Side-chain edits in a nanobody designed against a DUF3805 protein

The target is a DUF3805 domain-containing protein from Haliea, possibly a single domain of it.

Target sequence: MNIVETEWWSMALAPEWWADVEEDGTVLVADEDDVGCLEMTTLHKTDGDLGQAELRQIAAAESPAASGWQAVTCGDFAGWSTRFIEEDAAVREWYLAAQGLLLFVSYSCDSDNRGMDDAAVDALLDTLALSEAAPG

Starting nanobody, numbered sequentially along the chain: QVQLVESGGGLVQAGGSLRLSCAASGSISDNTIMGWYRQAPGKQRELVAAISSGGRKGYADSVKGRFTISRDNAKNTVYLQMNSLKPGDTAVYYCNLFQREGGRFDLYWGQGTQVTVSS

A model of the two together, with the target as the first chain:
């Protein structure tokens, strides 16, 4: 079992999944069969904690055409998720918060592969955990 | 350090039009999303429309075809053209700005401007 660790959080990976941390801090996550890709971006609020109502407004601002938002909990994070089809891609998006952290998560795959990674991605996200050095 | 100032609200008869403006000033990054939200008495604040610095737009279903959002990036100003107004559009309209830079983000709100649509 692999673990991806960032300055702010960690997430467990199944053996066939891998992660790559880019220079800008973006985390890419995929399995060996390349069905789709999970992209994770962490931002932190300049001051104070990020509340769920404020998070919903950020999600609406970042994805203004999206609908069907559902409340979700992913490990130590909680927030809002949606899914849609855009041209040839099936997309799932999450806007998650814990303390002052904002975690953008996007999963995409070819539309013909829709749903194939859903259970695996849900399981990965359920392992999200704040690190001891998480920002205040 | 961003300040948002809304203008253009007022009283209008049903079927009329108004144009809201929101000017942003201060330390504004290149990657921003500006939007309009509204809150009627006893209701939660809801998204009306949003626009990215690259011009991507979104609208609430209740205003599609009647409202148009636009922005002038040089003036850091967002506009909401509201046509075919209905009494149900009565609310305080708030401008907001979301920006991110250097791994940080900020969300700013204006003070709001009242729009009242009489039947």
């Amino acid at each position: 079992m692999n673990i991806v660790e960032t300055e702010w959080w960690s997430m467990a990976l199944a053996p066939e999944w891998w992660a790559d941390v880019e220079e800008d801090g973006t985390v890419l996550v995929a399995d060996e069969d390349d069905v789709g890709c999970l992209e994770m971006t962490t931002l932190h609020k300049t001051d104070g904690d990020l509340g769920q109502a404020e998070l919903r407004q950020i999600a609406a601002a970042e994805s203004p055409a999206a609908s069907g938002w559902q409340a979700v909990t992913c490990g130590d994070f909680a927030g809002w998720s949606t899914r849609f089809i855009e041209e040839d891609a099936a997309v799932r998006e999450w806007y998650l918060a814990a303390q002052g952290l904002l975690l953008f998560v996007s999963y995409s795959c070819d539309s013909d592969n829709r749903g194939m990674d859903d259970a695996a991605v849900d399981a990965l996200l359920d392992t999200l955990a704040l690190s001891e050095a998480a920002p205040g | 350090q961003v300040q948002l100032v809304e203008s253009g609200g007022g009283l209008v008869q049903a079927g009329g039009s108004l144009r809201l403006s929101c000017a942003a000033s201060g330390s504004i990054s290149d990657n921003t999303i500006m939007g309009w939200y509204r809150q009627a008495p006893g209701k939660q604040r809801e998204l009306v429309a949003a626009i990215s610095s690259g011009g991507r737009k979104g609208y609430a279903d209740s205003v599609k075809g009647r409202f148009t959002i636009s922005r002038d990036n040089a003036k850091n100003t967002v506009y909401l053209q509201m046509n075919s107004l209905k009494p149900g559009d009565t609310a305080v309209y708030y401008c907001n700005l979301f920006q991110r830079e250097g791994g940080r983000f900020d969300l700013y709100w204006g003070q709001g401007t009242q729009v009242t649509v009489s039947s």

Every structure and binding effect described here is predicted by computation, not measured.

The first candidate is Gly103Asn/Arg104Ile, in CDR3. Gly103 forms a backbone-to-backbone hydrogen bond with target His44, and Arg104 hydrogen-bonds to the same residue. Predicted binding is essentially unchanged, and the starting design remains the current lead. Asn103 keeps the backbone bond, while Ile104 packs against target His44 and Thr46, perhaps making up for the arginine's hydrogen bond.

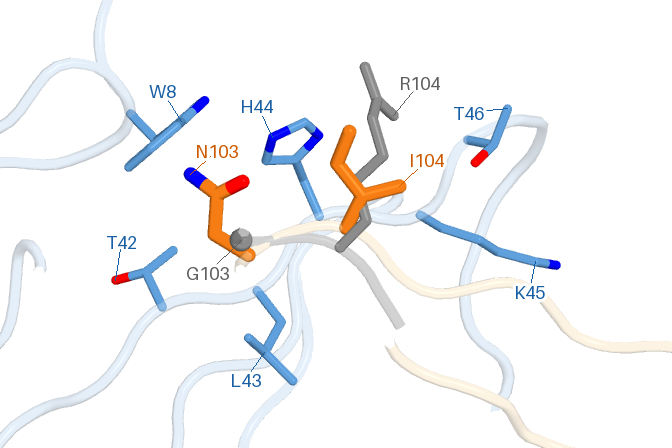
Gly103Asn/Arg104Ile near target His44 and Thr46, with old side chains gray, new ones orange and target residues blue. Only one of the repeated predictions is pictured each time, with dashes for its possible hydrogen bonds; the text goes by what most predictions agree on, which may be fewer bonds.

Ile33Phe/Gly103Leu changes the same glycine and a CDR1 isoleucine that rests on target Ala61 and Glu62. The candidate ranks worse. Leu103 preserves the backbone bond, but Phe33 touches only Ala61, and binder Arg104 loses its bond to target His44. A rigid ring may fit this helix surface less well than a branched chain.

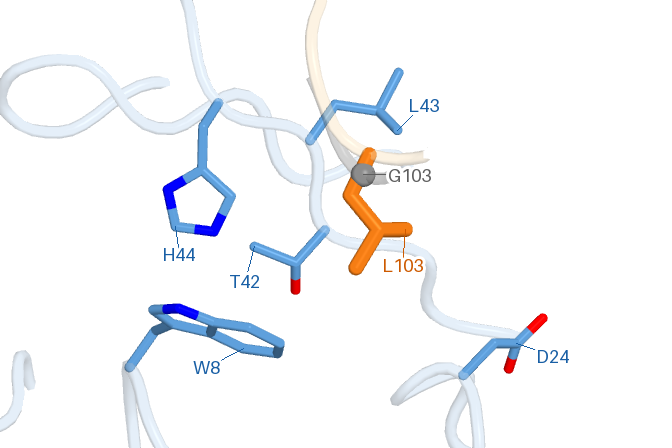
Gly103Leu beside target Trp8, Asp24 and His44.

Gly103Ile/Leu107Ile alters the glycine together with a CDR3 leucine lying against target Glu54 and Ile58. The ranking scarcely moves, and the lead stands. Ile103 adds packing on target Trp8 and His44, but Ile107 no longer reaches Ile58 and binder Arg104 gives up its hydrogen bond. Gains and losses may cancel.

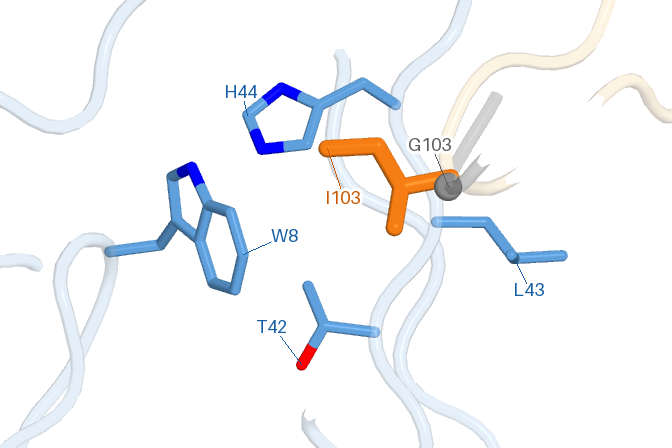
Gly103Ile beside target Trp8 and His44.

In CDR2, Arg56Ser/Gly58Asp replaces an arginine that grazes target Glu62, Ser63 and Pro64, and a glycine that just reaches Pro64. The pair is predicted to weaken binding. Ser56 only brushes Pro64, and Asp58 packs on it. Elsewhere, binder Leu47 leaves target Ala60 and binder Leu107 leaves target Ile58, so a looser hold on the helix may be the cost.

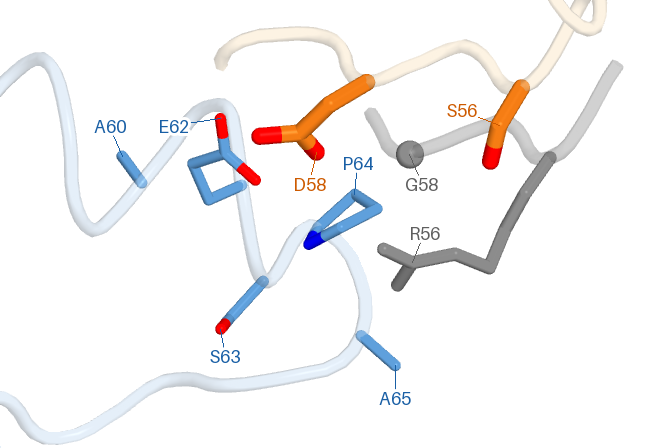
Arg56Ser/Gly58Asp near target Glu62, Ser63 and Pro64.

Arg100Phe/Gly103Tyr/Arg104Tyr puts three aromatic rings into CDR3, where Arg100 packs on target Leu43 and the other two residues bond to target His44. This candidate is predicted to strengthen binding greatly and becomes the current lead. Phe100 spans target Leu43 and Ile58, joining the strand and the helix. Tyr103 keeps the backbone bond, packs on target Asp24 and hydrogen-bonds to its backbone, while Tyr104 lies against His44. A nonpolar ring plausibly suits the leucine and isoleucine better than a charged arginine does, though the three edits cannot be credited separately.

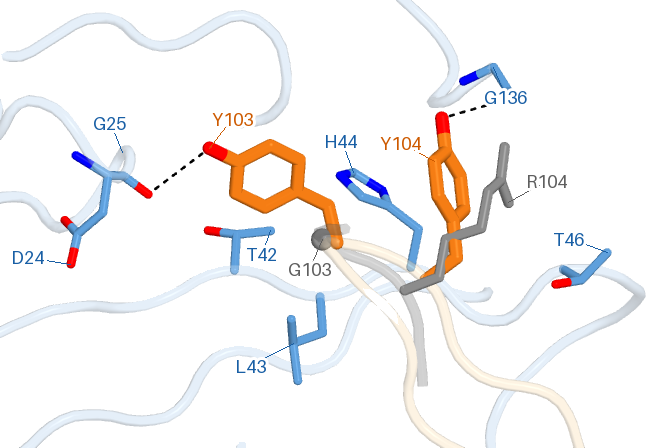
Gly103Tyr/Arg104Tyr with target Asp24, His44 and Thr46.

Phe98Leu/Tyr104Leu exchanges two CDR3 rings for leucines. In the lead, Phe98 contacts target Leu50, Glu54, Gln57 and Ile58, and Tyr104 contacts His44. The result ranks far worse. Leu104 still touches His44, but Leu98 now meets Ile58 and Glu62, the nanobody shifts, and framework Tyr37 loses its bond to the backbone of target Ala53. Removing both rings may unsettle the pose, although the share of each is unclear.

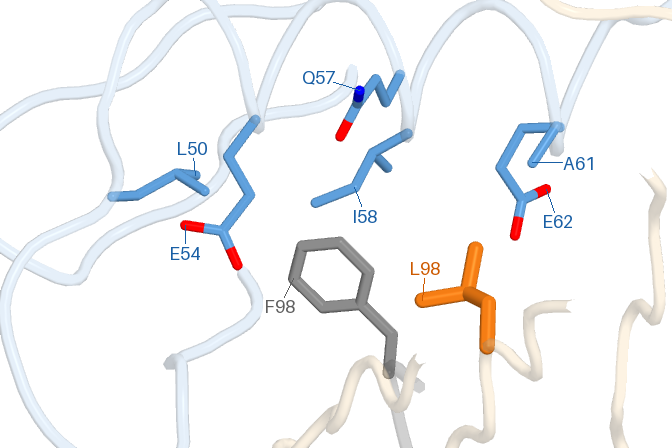
Phe98Leu among target Leu50, Glu54, Gln57, Ile58 and Glu62.

Arg56Ala/Glu101Arg changes the CDR2 arginine, now against target Glu62 and Pro64, and a CDR3 glutamate with no stable target contact. It ranks better, and both edits pass into the current lead. Ala56 retains Pro64, Arg101 has no stable partner either, and binder Tyr103 gains target Leu43. The contacts do little to explain the gain, though a positive charge at 101 might suit this acidic target.

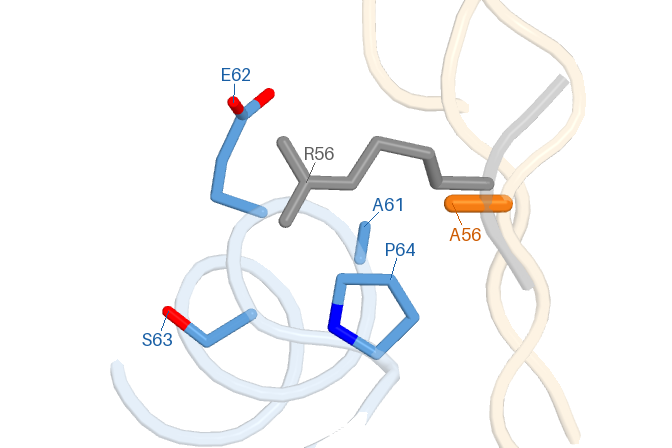
Arg56Ala near target Glu62 and Pro64.

Phe98Val/Tyr103Asn concerns the ring against the target helix and the tyrosine that touches target Asp24 and Leu43. Binding is predicted to weaken sharply. Val98 reaches only Ile58, and Asn103 retains just the backbone bond to His44. Both side chains are probably too short to cover the surfaces their predecessors did.

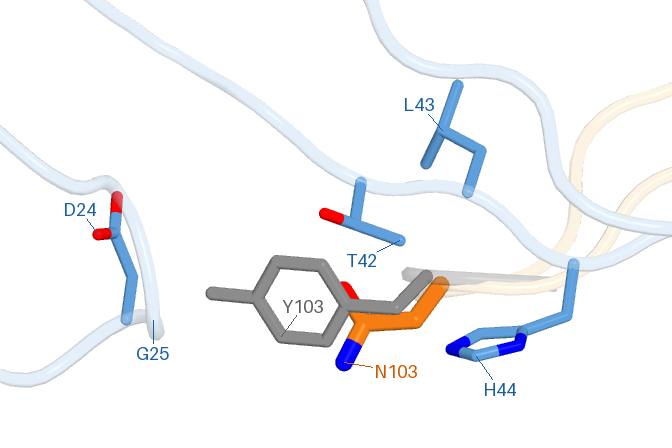
Tyr103Asn near target Asp24, Leu43 and His44.

Lys57Thr/Phe98Thr/Tyr104Leu replaces a CDR2 lysine that skims target Ala60 and Pro64, the same phenylalanine, and the tyrosine now on target His44 and Thr46. This combination also ranks far worse. Thr57 grazes Pro64 and Leu104 keeps both partners, but Thr98 holds only Ile58. Lost packing at 98 is a likely contributor, although Tyr104Leu has now appeared in two large setbacks.

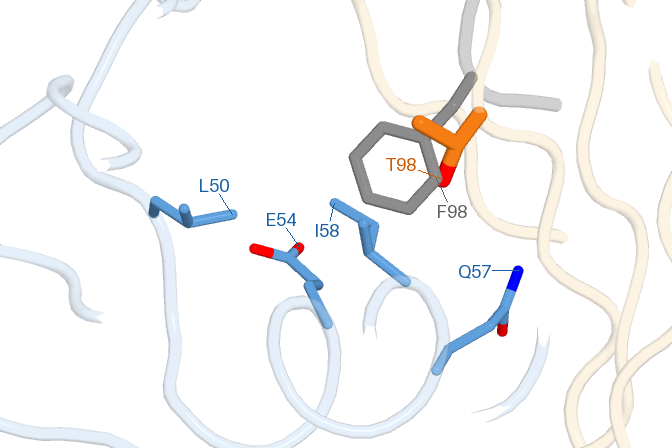
Phe98Thr with target Leu50, Glu54, Gln57 and Ile58.

Asn96Thr/Leu107Lys edits both ends of CDR3. Asn96 hydrogen-bonds to target Gln57, and Leu107 packs on target Lys45 and Glu54. The edits are predicted to weaken binding severely, and no reliable arrangement of the complex emerges. Threonine might fall short of Gln57, or the new lysine might be repelled by Lys45, but neither idea can be checked.

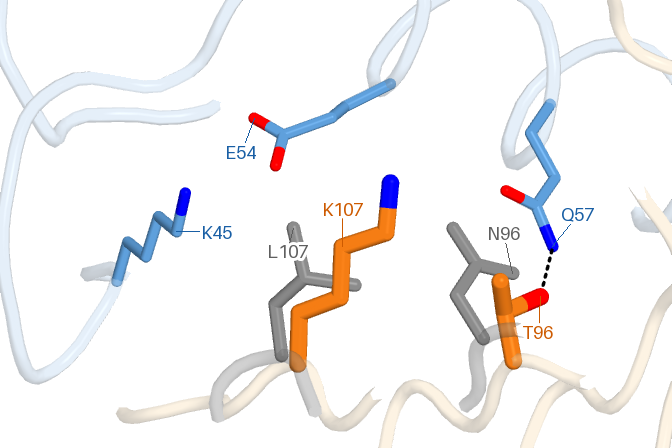
Asn96Thr/Leu107Lys near target Lys45, Glu54 and Gln57.

In Ile33Tyr/Ile51Met, the first isoleucine sits against target Gln57, Ile58, Ala61 and Glu62, while the second, in CDR2, hardly touches Ala61. The candidate ranks far below the lead. Its placement is too uncertain for contacts to be read. Both aromatic replacements at 33 have accompanied a decline, which suggests limited room there.

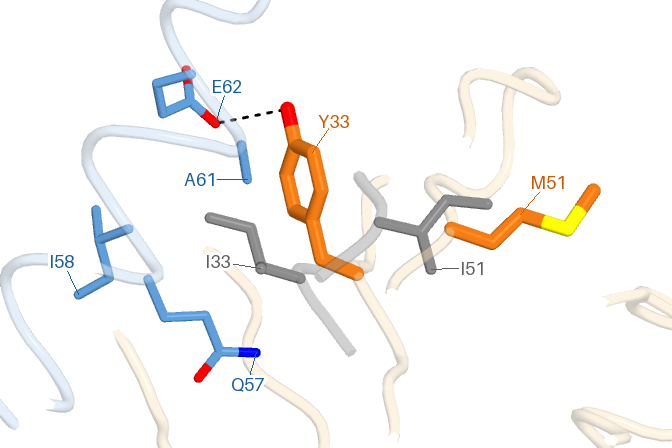
Ile33Tyr/Ile51Met near target Gln57, Ile58, Ala61 and Glu62.

Ala56Glu/Phe100Trp/Phe105Tyr changes the alanine on target Pro64 and two CDR3 rings. Phe100 bridges target Leu43 and Ile58. Phe105 nestles among target Leu43, His44, Lys45, Leu50 and Leu102, with backbone bonds to His44 and Thr46. A large weakening of binding is predicted, with no dependable structure. Tryptophan's bulk or tyrosine's hydroxyl may be unwelcome in these largely nonpolar sites, and Glu56 adds a negative charge near target Glu62.

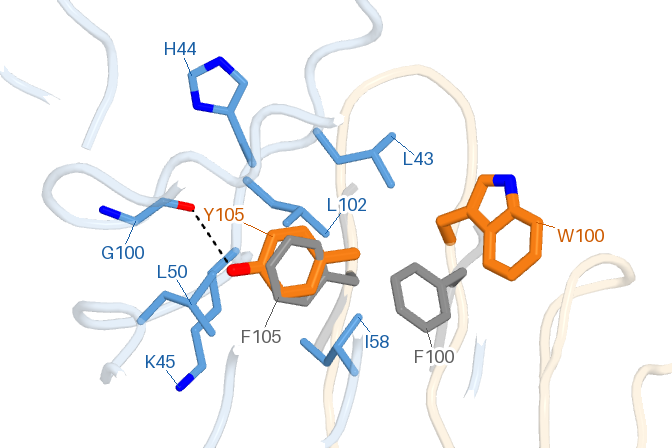
Phe100Trp/Phe105Tyr among target Leu43, Leu50, Ile58 and Leu102.

Ser29Val/Gly58Asp pairs a CDR1 serine lacking any lasting contact with the CDR2 glycine, which now brushes target Ala60. It is predicted to strengthen binding and takes over as the current lead. Val29 stays clear of the target, whereas Asp58 packs on Ala60 and forms a salt bridge with the target's Arg56. That bridge is the likeliest source of the gain. It was absent when Gly58Asp accompanied Arg56Ser, so the aspartate's value seems to depend on its surroundings.

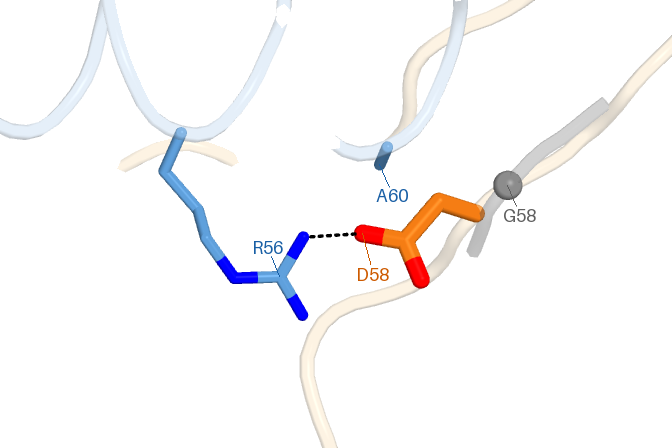
Gly58Asp with target Arg56 and Ala60.

Met34Thr/Ser52Ile alters a CDR1 methionine in slight contact with target Gln57 and a CDR2 serine against target Ala61. The pair ranks much worse. Both new residues keep those contacts, and binder Leu107 loses target Glu54, which hardly explains so large a drop. Position 34 usually points into a nanobody's core, so internal packing may be involved.

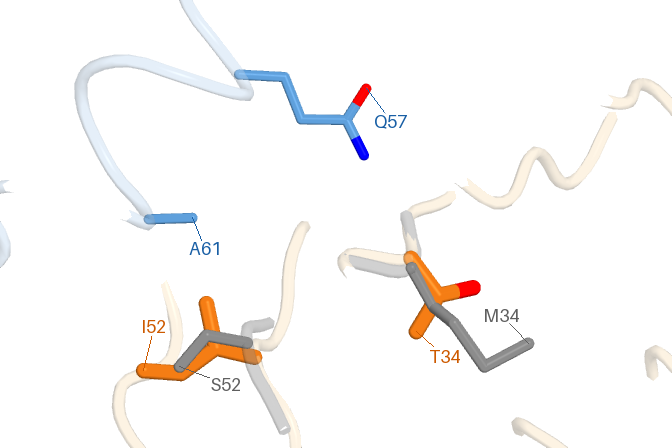
Met34Thr/Ser52Ile near target Gln57 and Ala61.

Gly102Asn/Phe105Glu replaces a CDR3 glycine that grazes target Leu43 and the phenylalanine lodged among target Leu43, Leu50 and Leu102. Predicted binding weakens drastically, and the nanobody cannot be placed with confidence. Burying a carboxylate among leucines is probably costly, and the loop may also need glycine's flexibility.

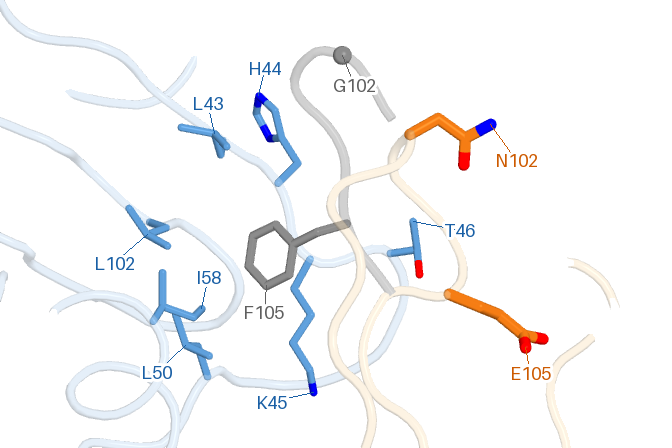
Gly102Asn/Phe105Glu, laid onto the earlier design's pose, with target Leu43, Leu50 and Leu102.

Phe98Leu/Tyr103Gln revisits the ring on target Leu50, Glu54, Gln57 and Ile58, and the tyrosine that now hydrogen-bonds to target Asp24 and packs on Asp24 and Thr41. The candidate ranks about level with the lead, which is retained. Leu98 holds Gln57 and Ile58, while Gln103 bonds to the backbones of Asp24 and His44. Neither ring appears indispensable here, which casts more suspicion on Tyr104Leu in the earlier setbacks.

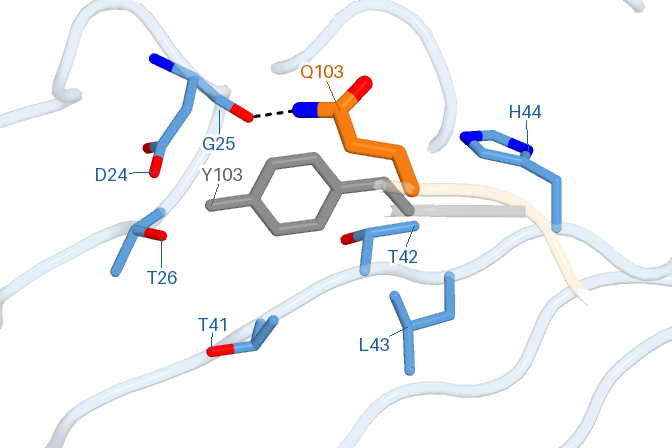
Tyr103Gln near target Asp24, Thr41 and His44.

Phe98Tyr/Tyr103Phe/Leu107Phe edits the same two positions and the leucine on target Lys45 and Glu54. It ranks far worse. Tyr98 leaves Leu50 and Glu54 and hydrogen-bonds to target Glu62. Phe103 packs on target Asp24, Thr41 and Leu43 but cannot bond to Asp24, and Phe107 extends to Gln57 and Ile58. Binder Ile33 loses target Ile58 and Glu62. Crowding along the helix and the missing hydroxyl at 103 could both contribute.

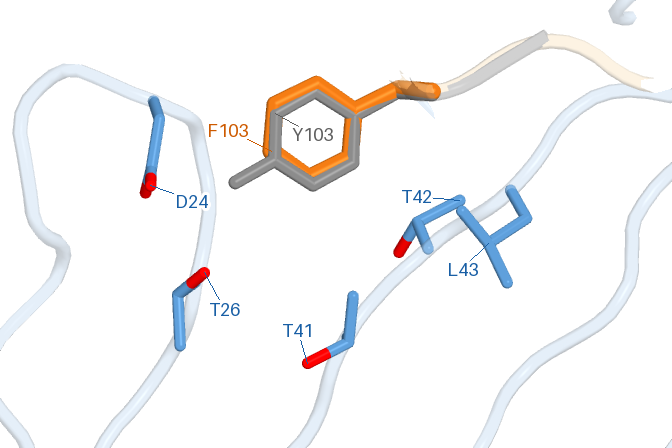
Tyr103Phe near target Asp24, Thr41 and Leu43.

Gly35Ser/Phe100Lys changes a CDR1 glycine that barely reaches target Gln57 and the ring spanning target Leu43 and Ile58. The edits are predicted to weaken binding substantially. Ser35 makes no stable contact. Lys100 keeps Leu43 and forms a salt bridge with target Glu62, but loses Ile58. The nanobody shifts, and binder Ile33, Tyr37 and Leu47 each lose contact with part of the helix. The charge pair apparently cannot offset the lost packing, though Ser35 may share responsibility.

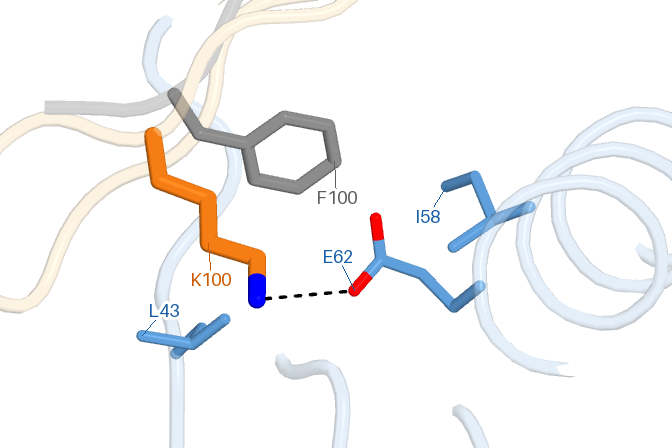
Gly35Ser and Phe100Lys form this candidate, with Phe100Lys drawn beside target Leu43, Ile58 and Glu62.

The best design overall is the lead established by Ser29Val/Gly58Asp, which also carries Arg100Phe/Gly103Tyr/Arg104Tyr and Arg56Ala/Glu101Arg. It ranks far better than the starting nanobody, and its interface is predicted with confidence.

Final sequence: QVQLVESGGGLVQAGGSLRLSCAASGSIVDNTIMGWYRQAPGKQRELVAAISSGGAKDYADSVKGRFTISRDNAKNTVYLQMNSLKPGDTAVYYCNLFQFRGYYFDLYWGQGTQVTVSS

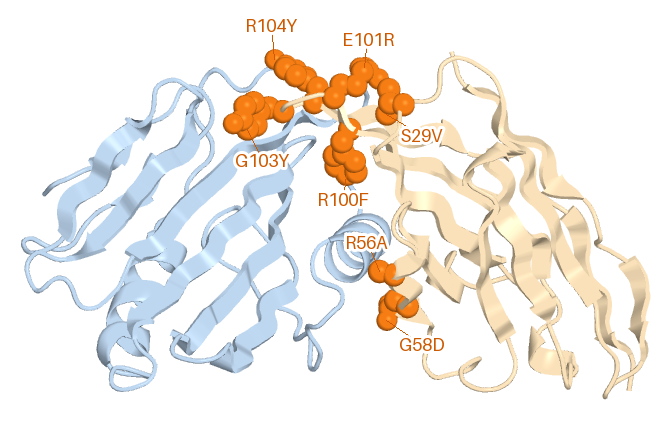
The final complex, with the target pale blue, the binder pale orange and side chains that differ from the start as orange spheres.

The predictions favor a binder that covers the nonpolar surface between the target's Leu43 strand and Ile58 helix. Phenylalanines at binder positions 100 and 105 serve this surface, with phenylalanine or, in the right context, leucine at 98. The CDR3 backbone pairs with target His44 and Thr46. Beside it, the favored residues are tyrosine at 104 and, at 103, a side chain able to hydrogen-bond to target Asp24, such as tyrosine or glutamine. Along the helix, the predictions favor aliphatic Ile33 and Leu107, hydrogen bonds from Tyr37 and Asn96 to target Gln57, alanine at 56, and an aspartate at 58 facing target Arg56.

Since every candidate combines edits, the cautions are tentative. The predictions disfavor charged or enlarged side chains at 100 and 105, short ones at 98, rings at 33, leucine at 104, and lysine or phenylalanine at 107. They favor a new salt bridge at the edge of the interface, but not one that comes at the expense of its hydrophobic center.